A phenylalanine on one strand of the target, DNA polymerase III subunit epsilon from Mobiluncus mulieris, lay where two helices of a 65-residue minibinder met its surface. All statements about binding derive from a predicted assessment of the interface, and neither structures nor outcomes were measured.

Target sequence: MREFVAIDFETANEQRRSACAVGLVSFDGEGKLSDSYYKLLRPHPEVDYFNPANVWVHGITSEDVQDAPQWSDIADQVMAFIGDRPIVAHNMAFDGYVLSDLASLYGTEEIPNRRFCTVRLARKILADKLAKGKTPQRNTP

Starting binder: SAIETIKELIEDLKSSPDISDEEVVYFARQLFALAMKFAKSKSDDSEKIKELISKAWQELLKRLQ

Predicted complex (target, then binder):
Amino acid sequence: MREFVAIDFETANEQRRSACAVGLVSFDGEGKLSDSYYKLLRPHPEVDYFNPANVWVHGITSEDVQDAPQWSDIADQVMAFIGDRPIVAHNMAFDGYVLSDLASLYGTEEIPNRRFCTVRLARKILADKLAKGKTPQRNTP
Amino acid sequence: SAIETIKELIEDLKSSPDISDEEVVYFARQLFALAMKFAKSKSDDSEKIKELISKAWQELLKRLQ
């Protein structure tokens, strides 16, 4: 089966560039969880307001991140974790825009990797079994 | 507890005689959420949780055959 990296962001407020946590989990070609990475992030000063609604959902406060790295401090670690593998998110429209907005805000490299939503990944796995592993060339669900 | 939640998911997957597209979505989303929770936590049971998440994912793949 196909290896991939699952990615999930939490944001401090309604702006996508207010990322305050990133989680990564890799699955190998045998369906095993192989590695994980998790970091709290201090949002960029322009967007570091913590909206109470967001805090209620994810539990991360401004105090939790006061000593956390910013995205630019860890972007290379995230890229190294992902490698050339596809990335998967529950809602890639959200997490994909978070990645793009962070790259623009901090002047860091965008990730060129293929992107899937969890629904699309599940359907892709079924299609690959029927087609004996043919790789899709799409970037979004 | 995370261990009990994952064991229940595995049991639910095993009891499904046919798996619909909607069930694939449901289980994939549950596994995604559990995997992200694993990434966040530092637990004495981390190797067991990792093993159980792997088993659940492998069971979902098996049911898609």

That residue, target Phe27, touched binder Ala35 on helix 2 and Ile53 and Trp57 on helix 3. Helix 2 ran from the target helix bearing Val119 and Ala122 across the strands, while helix 3 followed the target loop from Glu30 to Leu33. Each candidate was made by mutating the incumbent, the best binder design up to that point.

## Candidate 1: A39F+K40H

The predicted effect of A39F+K40H was strongly negative. On helix 2, binder Ala39 had grazed the target strands around Val25 and Ser36, and Lys40 had rested against target Tyr38. The candidate could not be placed reliably. A phenyl ring may have been too large for position 39, although the loss of lysine could also have mattered.

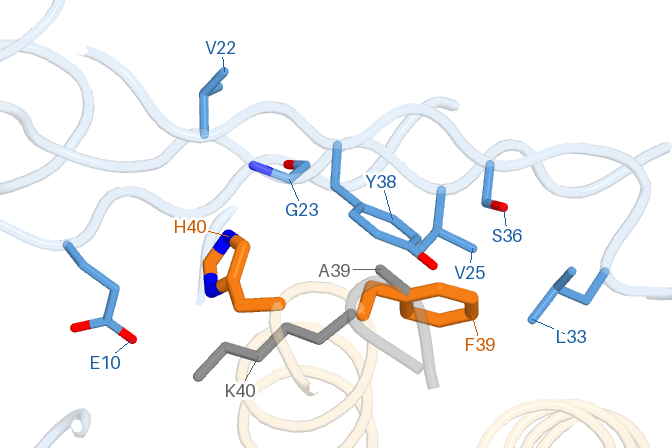
A39F+K40H near target Glu10, Val25, Ser36 and Tyr38, with old side chains in gray, new ones in orange and target residues in blue. Only one of the repeated predictions is pictured each time, with dashes for its possible hydrogen bonds; the discussion ignores those that don't recur across predictions.

## Candidate 2: S54G+W57T

S54G+W57T had a large negative predicted effect. On helix 3, Ser54 had hydrogen-bonded to the backbone of target Leu33, and Trp57 had covered target Phe4, Phe27, Gly31, Leu121 and Ile125. No dependable binding geometry emerged. Threonine probably left this nonpolar patch uncovered, while glycine lacks a hydroxyl and tends to destabilize helices.

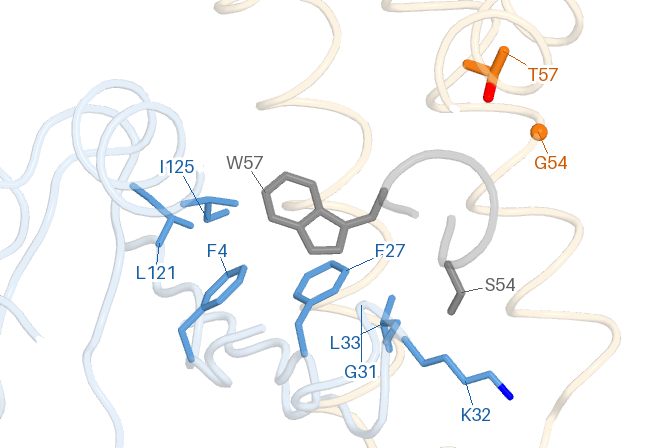
S54G+W57T laid onto the earlier design's pose, beside target Phe4, Phe27, Leu33 and Ile125.

## Candidate 3: M36I+Q58N

For M36I+Q58N, the predicted effect was sharply negative. Binder Met36 had lain across target Ala6, Ile7, Asp8 and Val25, and binder Gln58 had hydrogen-bonded to the backbone of target Glu30. The new complex was too uncertain to interpret, but both replacements were shorter and may have failed to reach these partners.

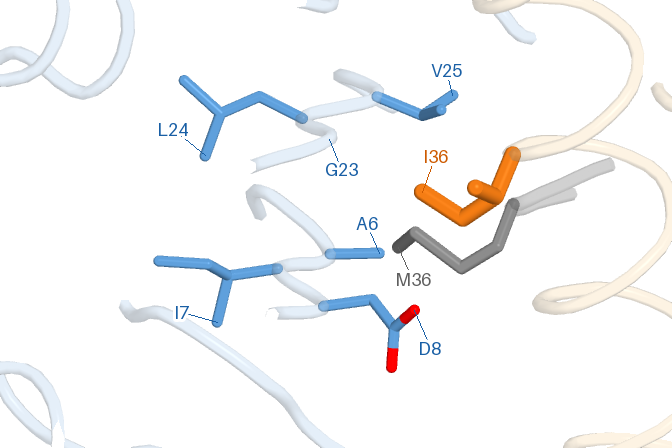
M36I beside target Ala6, Ile7, Asp8 and Val25.

## Candidate 4: R29T+I53N

R29T+I53N was also strongly negative in its predicted effect. Binder Arg29 had leaned on target His90, and Ile53 on target Phe27 and Leu33. With no trustworthy placement, the cause remained open, though a polar asparagine seemed a poor match for those two hydrophobic side chains.

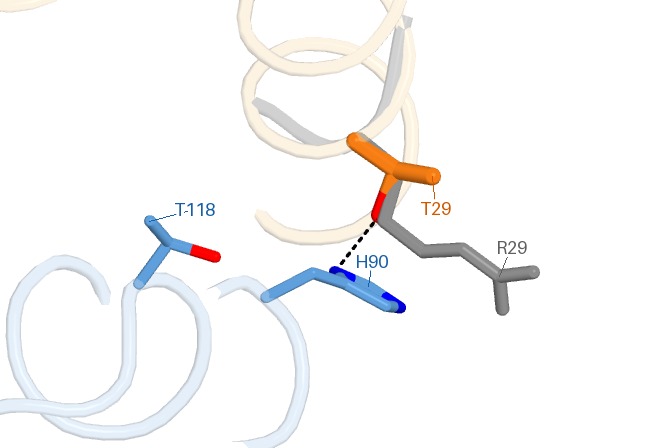
R29T with target His90 and Thr118.

## Candidate 5: I53L+S54T

The conservative pair I53L+S54T had a negative predicted effect. Binder Leu53 still met target Leu33 but no longer reached Phe27, whereas Thr54 preserved serine's contact with target Lys32 and its hydrogen bond to the Leu33 backbone. Elsewhere, binder Met36 lost target Ile7, and binder Trp57 lost target Leu121. The altered shape at position 53 was the likelier cause, though it was not tested alone.

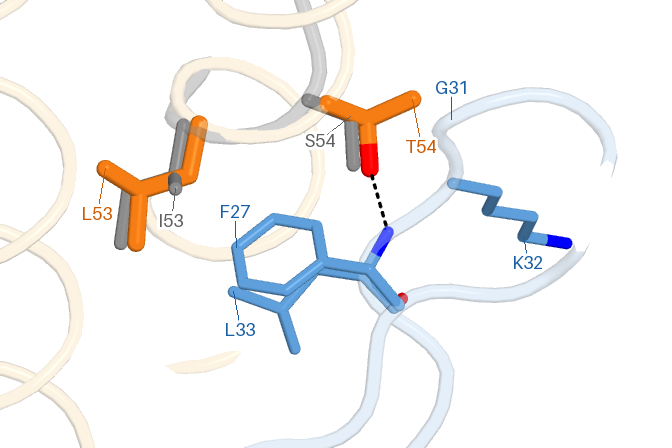
I53L+S54T next to target Phe27, Lys32 and Leu33.

## Candidate 6: V24A+K50N

A large negative effect was predicted for V24A+K50N. Binder Val24 had touched target Ala122, while Lys50 had lain along target Leu33 and Ser34. The candidate found no convincing position on the target, perhaps because shortening both side chains removed support from two separate parts of the site.

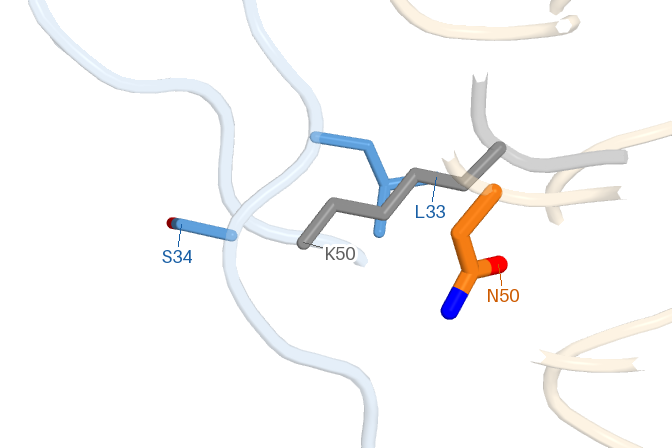
K50N alongside target Leu33 and Ser34.

## Candidate 7: D21E+R29Q

The predicted effect of D21E+R29Q was positive, and this candidate replaced the starting design as the incumbent. Binder Asp21 had made no consistent contact, but Glu21 formed a salt bridge with target Arg123 and touched Leu126. Gln29 met target His90, as arginine had. The extra methylene of glutamate plausibly brought its charge within reach of the target helix, although R29Q may have contributed.

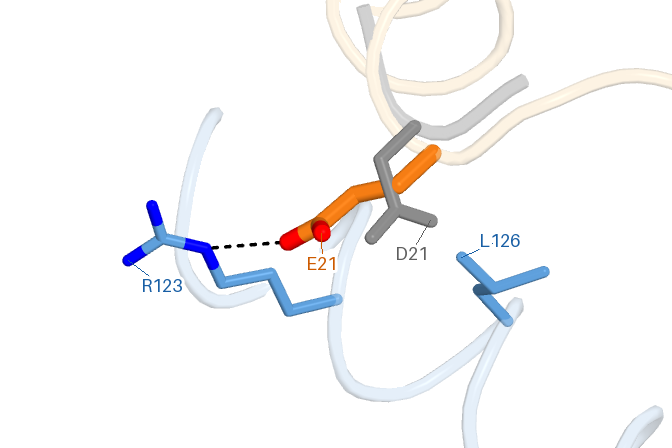
D21E with target Arg123 and Leu126.

## Candidate 8: A28M+W57M

A28M+W57M gave a positive predicted effect, and both mutations were carried forward. Binder Ala28 had only brushed target Ala122, whereas Met28 settled against it. Met57 kept target Phe27 and Gly31 and added Met1, giving up tryptophan's contacts with Phe4, Leu121 and Ile125. A flexible nonpolar chain apparently sufficed at position 57, but whether it helped or was offset by better filling at 28 could not be determined.

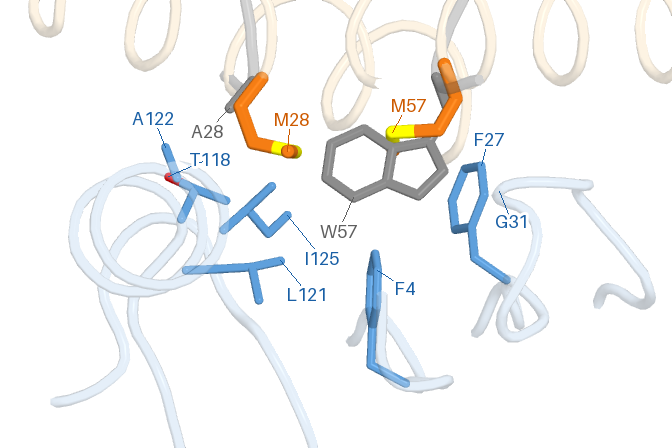
A28M+W57M among target Phe4, Phe27, Gly31, Leu121 and Ala122.

## Candidate 9: F32Y+S54T

With F32Y+S54T, the predicted effect was positive, making this the new incumbent. Binder Tyr32 retained the ring contacts with target Ala6, Ala89, His90 and Thr118, lost Val88, and added a hydrogen bond to the Ile7 backbone. Thr54 behaved as serine had, and binder Val25 gained target Ala122. Pairing the tyrosine hydroxyl with a strand backbone was a plausible source of the gain, though neither mutation was isolated.

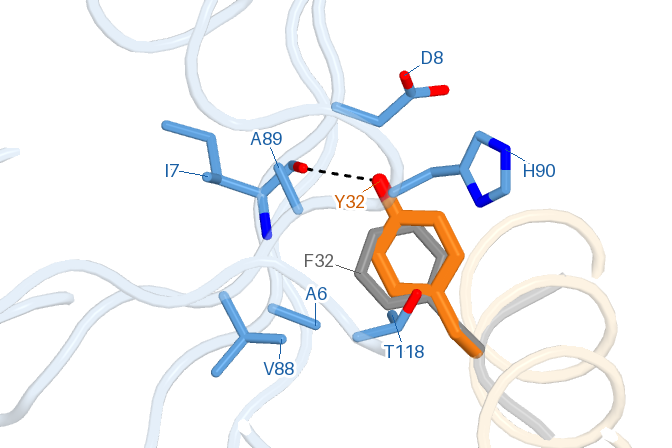
F32Y amid target Ala6, Ile7, Ala89, His90 and Thr118.

## Candidate 10: K40Y+L64Q

K40Y+L64Q was predicted to have a negative effect. In the incumbent, Lys40 formed a salt bridge with target Glu10; tyrosine exchanged this for a hydrogen bond to target Asp8 while keeping Tyr38. Binder Leu64 had rested on target Ile125 and Lys129, but glutamine only skimmed Asp128 and Lys129. New contacts from binder Met28, Gln29 and Tyr32 apparently did not make up for the lost charge pair and nonpolar packing.

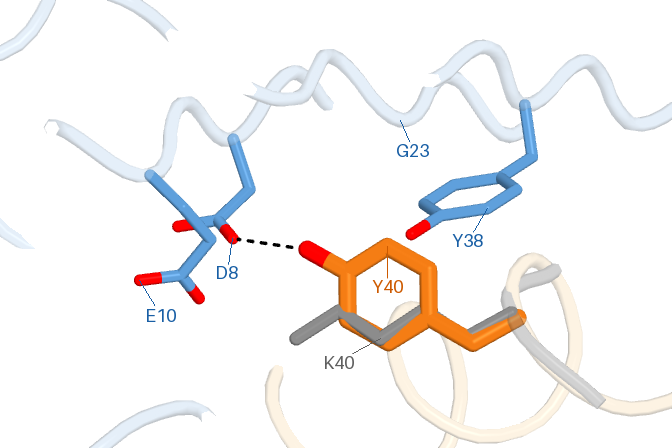
K40Y near target Asp8, Glu10 and Tyr38.

## Candidate 11: E21D+L61M

The prediction for E21D+L61M was a negative effect. Binder Asp21 touched target Leu126 but lost the salt bridge to Arg123, and binder Val24 separated from target Ala122. Met61 kept leucine's contact with target Met1 and added Glu30. The result supported the idea that the acid at position 21 needed the length of glutamate.

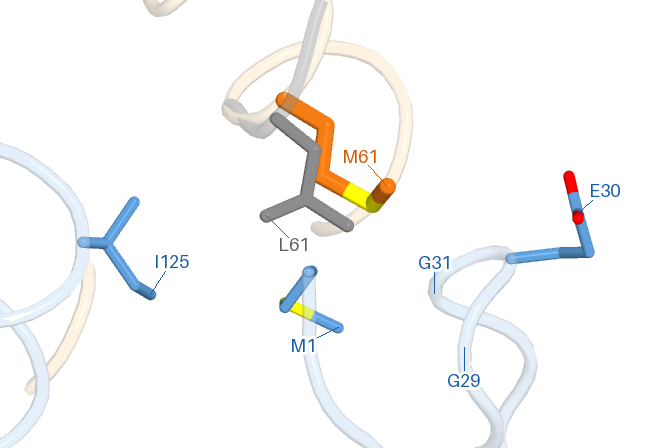
L61M beside target Met1, Glu30 and Gly31.

## Candidate 12: Y32W+A39G

Y32W+A39G produced a strongly negative predicted effect. Binder Trp32 met the same four target residues as the tyrosine ring but made no hydrogen bond to the Ile7 backbone. Gly39 retained only faint contact with target Val25 and Ser36, and binder Ala35 lost target Val25. The missing bond, a helix loosened by glycine, or both could have been responsible.

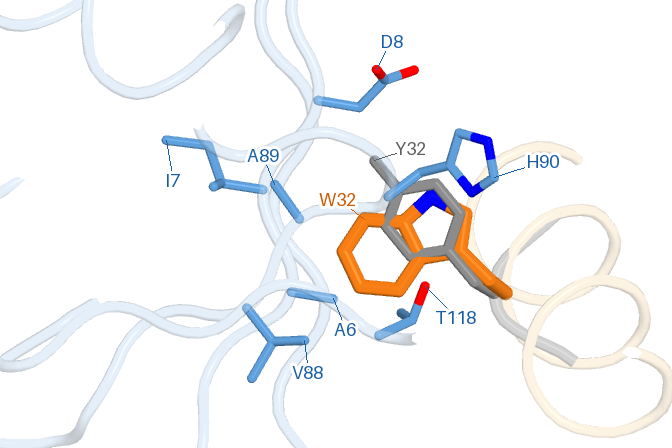
Y32W with target Ala6, Ile7, His90 and Thr118.

## Candidate 13: E21Y+A35M

The predicted effect of E21Y+A35M was large and negative. Binder Tyr21 stayed against target Arg123 and Leu126, with a hydrogen bond replacing the salt bridge. Met35 added target Ala6 to alanine's partners, Val25 and Phe27. Binder Met28, Tyr32 and Met57 gained contacts, but binder Val25 lost target Val119 and Ala122, and Met36 lost target Ala6. The added bulk may have changed how helix 2 sat, compounding the loss of charge.

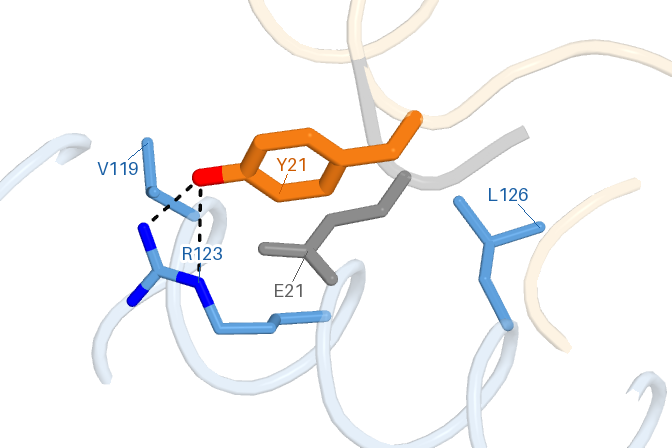
E21Y near target Val119, Arg123 and Leu126, with the old binder laid onto the new pose.

## Candidate 14: K50R+M57S

For K50R+M57S, a strongly negative effect was predicted. Binder Arg50 kept lysine's contact with target Leu33 and added hydrogen bonds to the backbone of Leu33 and Ser34. Ser57 still touched target Phe27 and Gly31 and bonded to the Gly31 backbone, but the binder shifted on the target. The added bonds did not explain the outcome; the loss of nonpolar bulk at position 57 may have outweighed them.

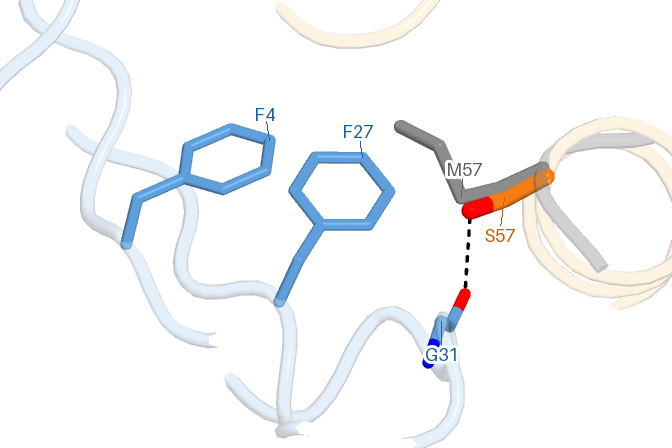
M57S next to target Phe4, Phe27 and Gly31.

## Candidate 15: E21Q+A39E

E21Q+A39E had a sharply negative predicted effect. Glutamine removed the charge that had paired binder Glu21 with target Arg123, and glutamate put a larger, charged group where Ala39 had lightly met the target strands. No reliable complex was obtained, so crowding or charge burial at position 39 remained an inference.

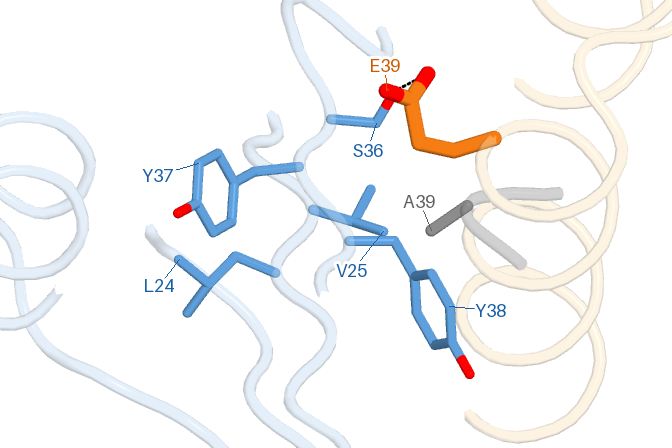
A39E beside target Leu24, Val25, Ser36, Tyr37 and Tyr38.

## Candidate 16: Y32F+F38V

The effect predicted for Y32F+F38V was negative. Without the hydroxyl, binder Phe32 lost the bond to target Ile7 and traded Ala89 and His90 for Phe4 and Phe27. Binder Phe38 had covered target Leu33 and Ser36, whereas valine made no lasting contact. Binder Val25 also lost target Ala122, Ala35 lost target Phe27, and the salt bridge from Lys40 to target Glu10 disappeared. Both original side chains may have helped to hold helix 2 in place.

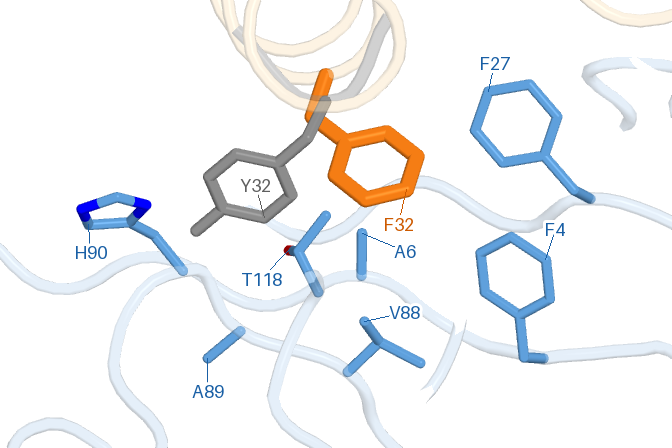
Y32F among target Phe4, Ala6, Phe27, His90 and Thr118.

## The resulting design

Candidate 9 was the best design overall. It carried D21E+A28M+R29Q+F32Y+S54T+W57M, whose combined predicted effect relative to the start was strongly positive, and its interface was modelled with confidence.

Final binder: SAIETIKELIEDLKSSPDISEEEVVYFMQQLYALAMKFAKSKSDDSEKIKELITKAMQELLKRLQ

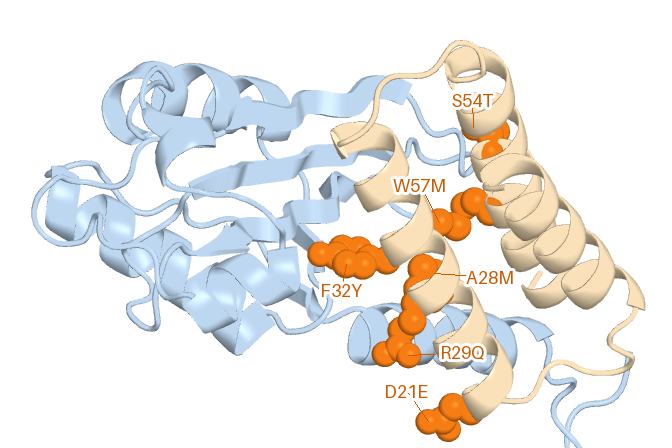
The whole final complex, with the target in pale blue, the binder in pale orange and side chains that differ from the start as orange spheres.

## What the predictions favored

Because mutations came in pairs, preferences at single positions were inferred. Along binder helix 2, the predictions favored a nonpolar face with a salt bridge at each end: Glu21 to target Arg123, and Lys40 to target Glu10. Between them, binder Val24, Val25 and Met28 covered the target helix around Ala122, while Met36 and Phe38 lay across the strands and adjoining loop. Position 32 did best as tyrosine, combining ring packing with a hydrogen bond to the target Ile7 backbone, and positions 35 and 39 did best as alanine.

On helix 3, they favored isoleucine at 53 and a sizeable nonpolar residue such as methionine at 57, both against target Phe27. A small hydroxyl side chain at 54 and glutamine at 58 bonded to the backbone of the target loop, and leucine at 64 met target Ile125. The changes to avoid, by these predictions, were shortening or neutralizing the acid at 21, enlarging 35 or 39, placing glycine in the interface helices, and giving up salt bridges or hydrophobic packing for additional hydrogen bonds.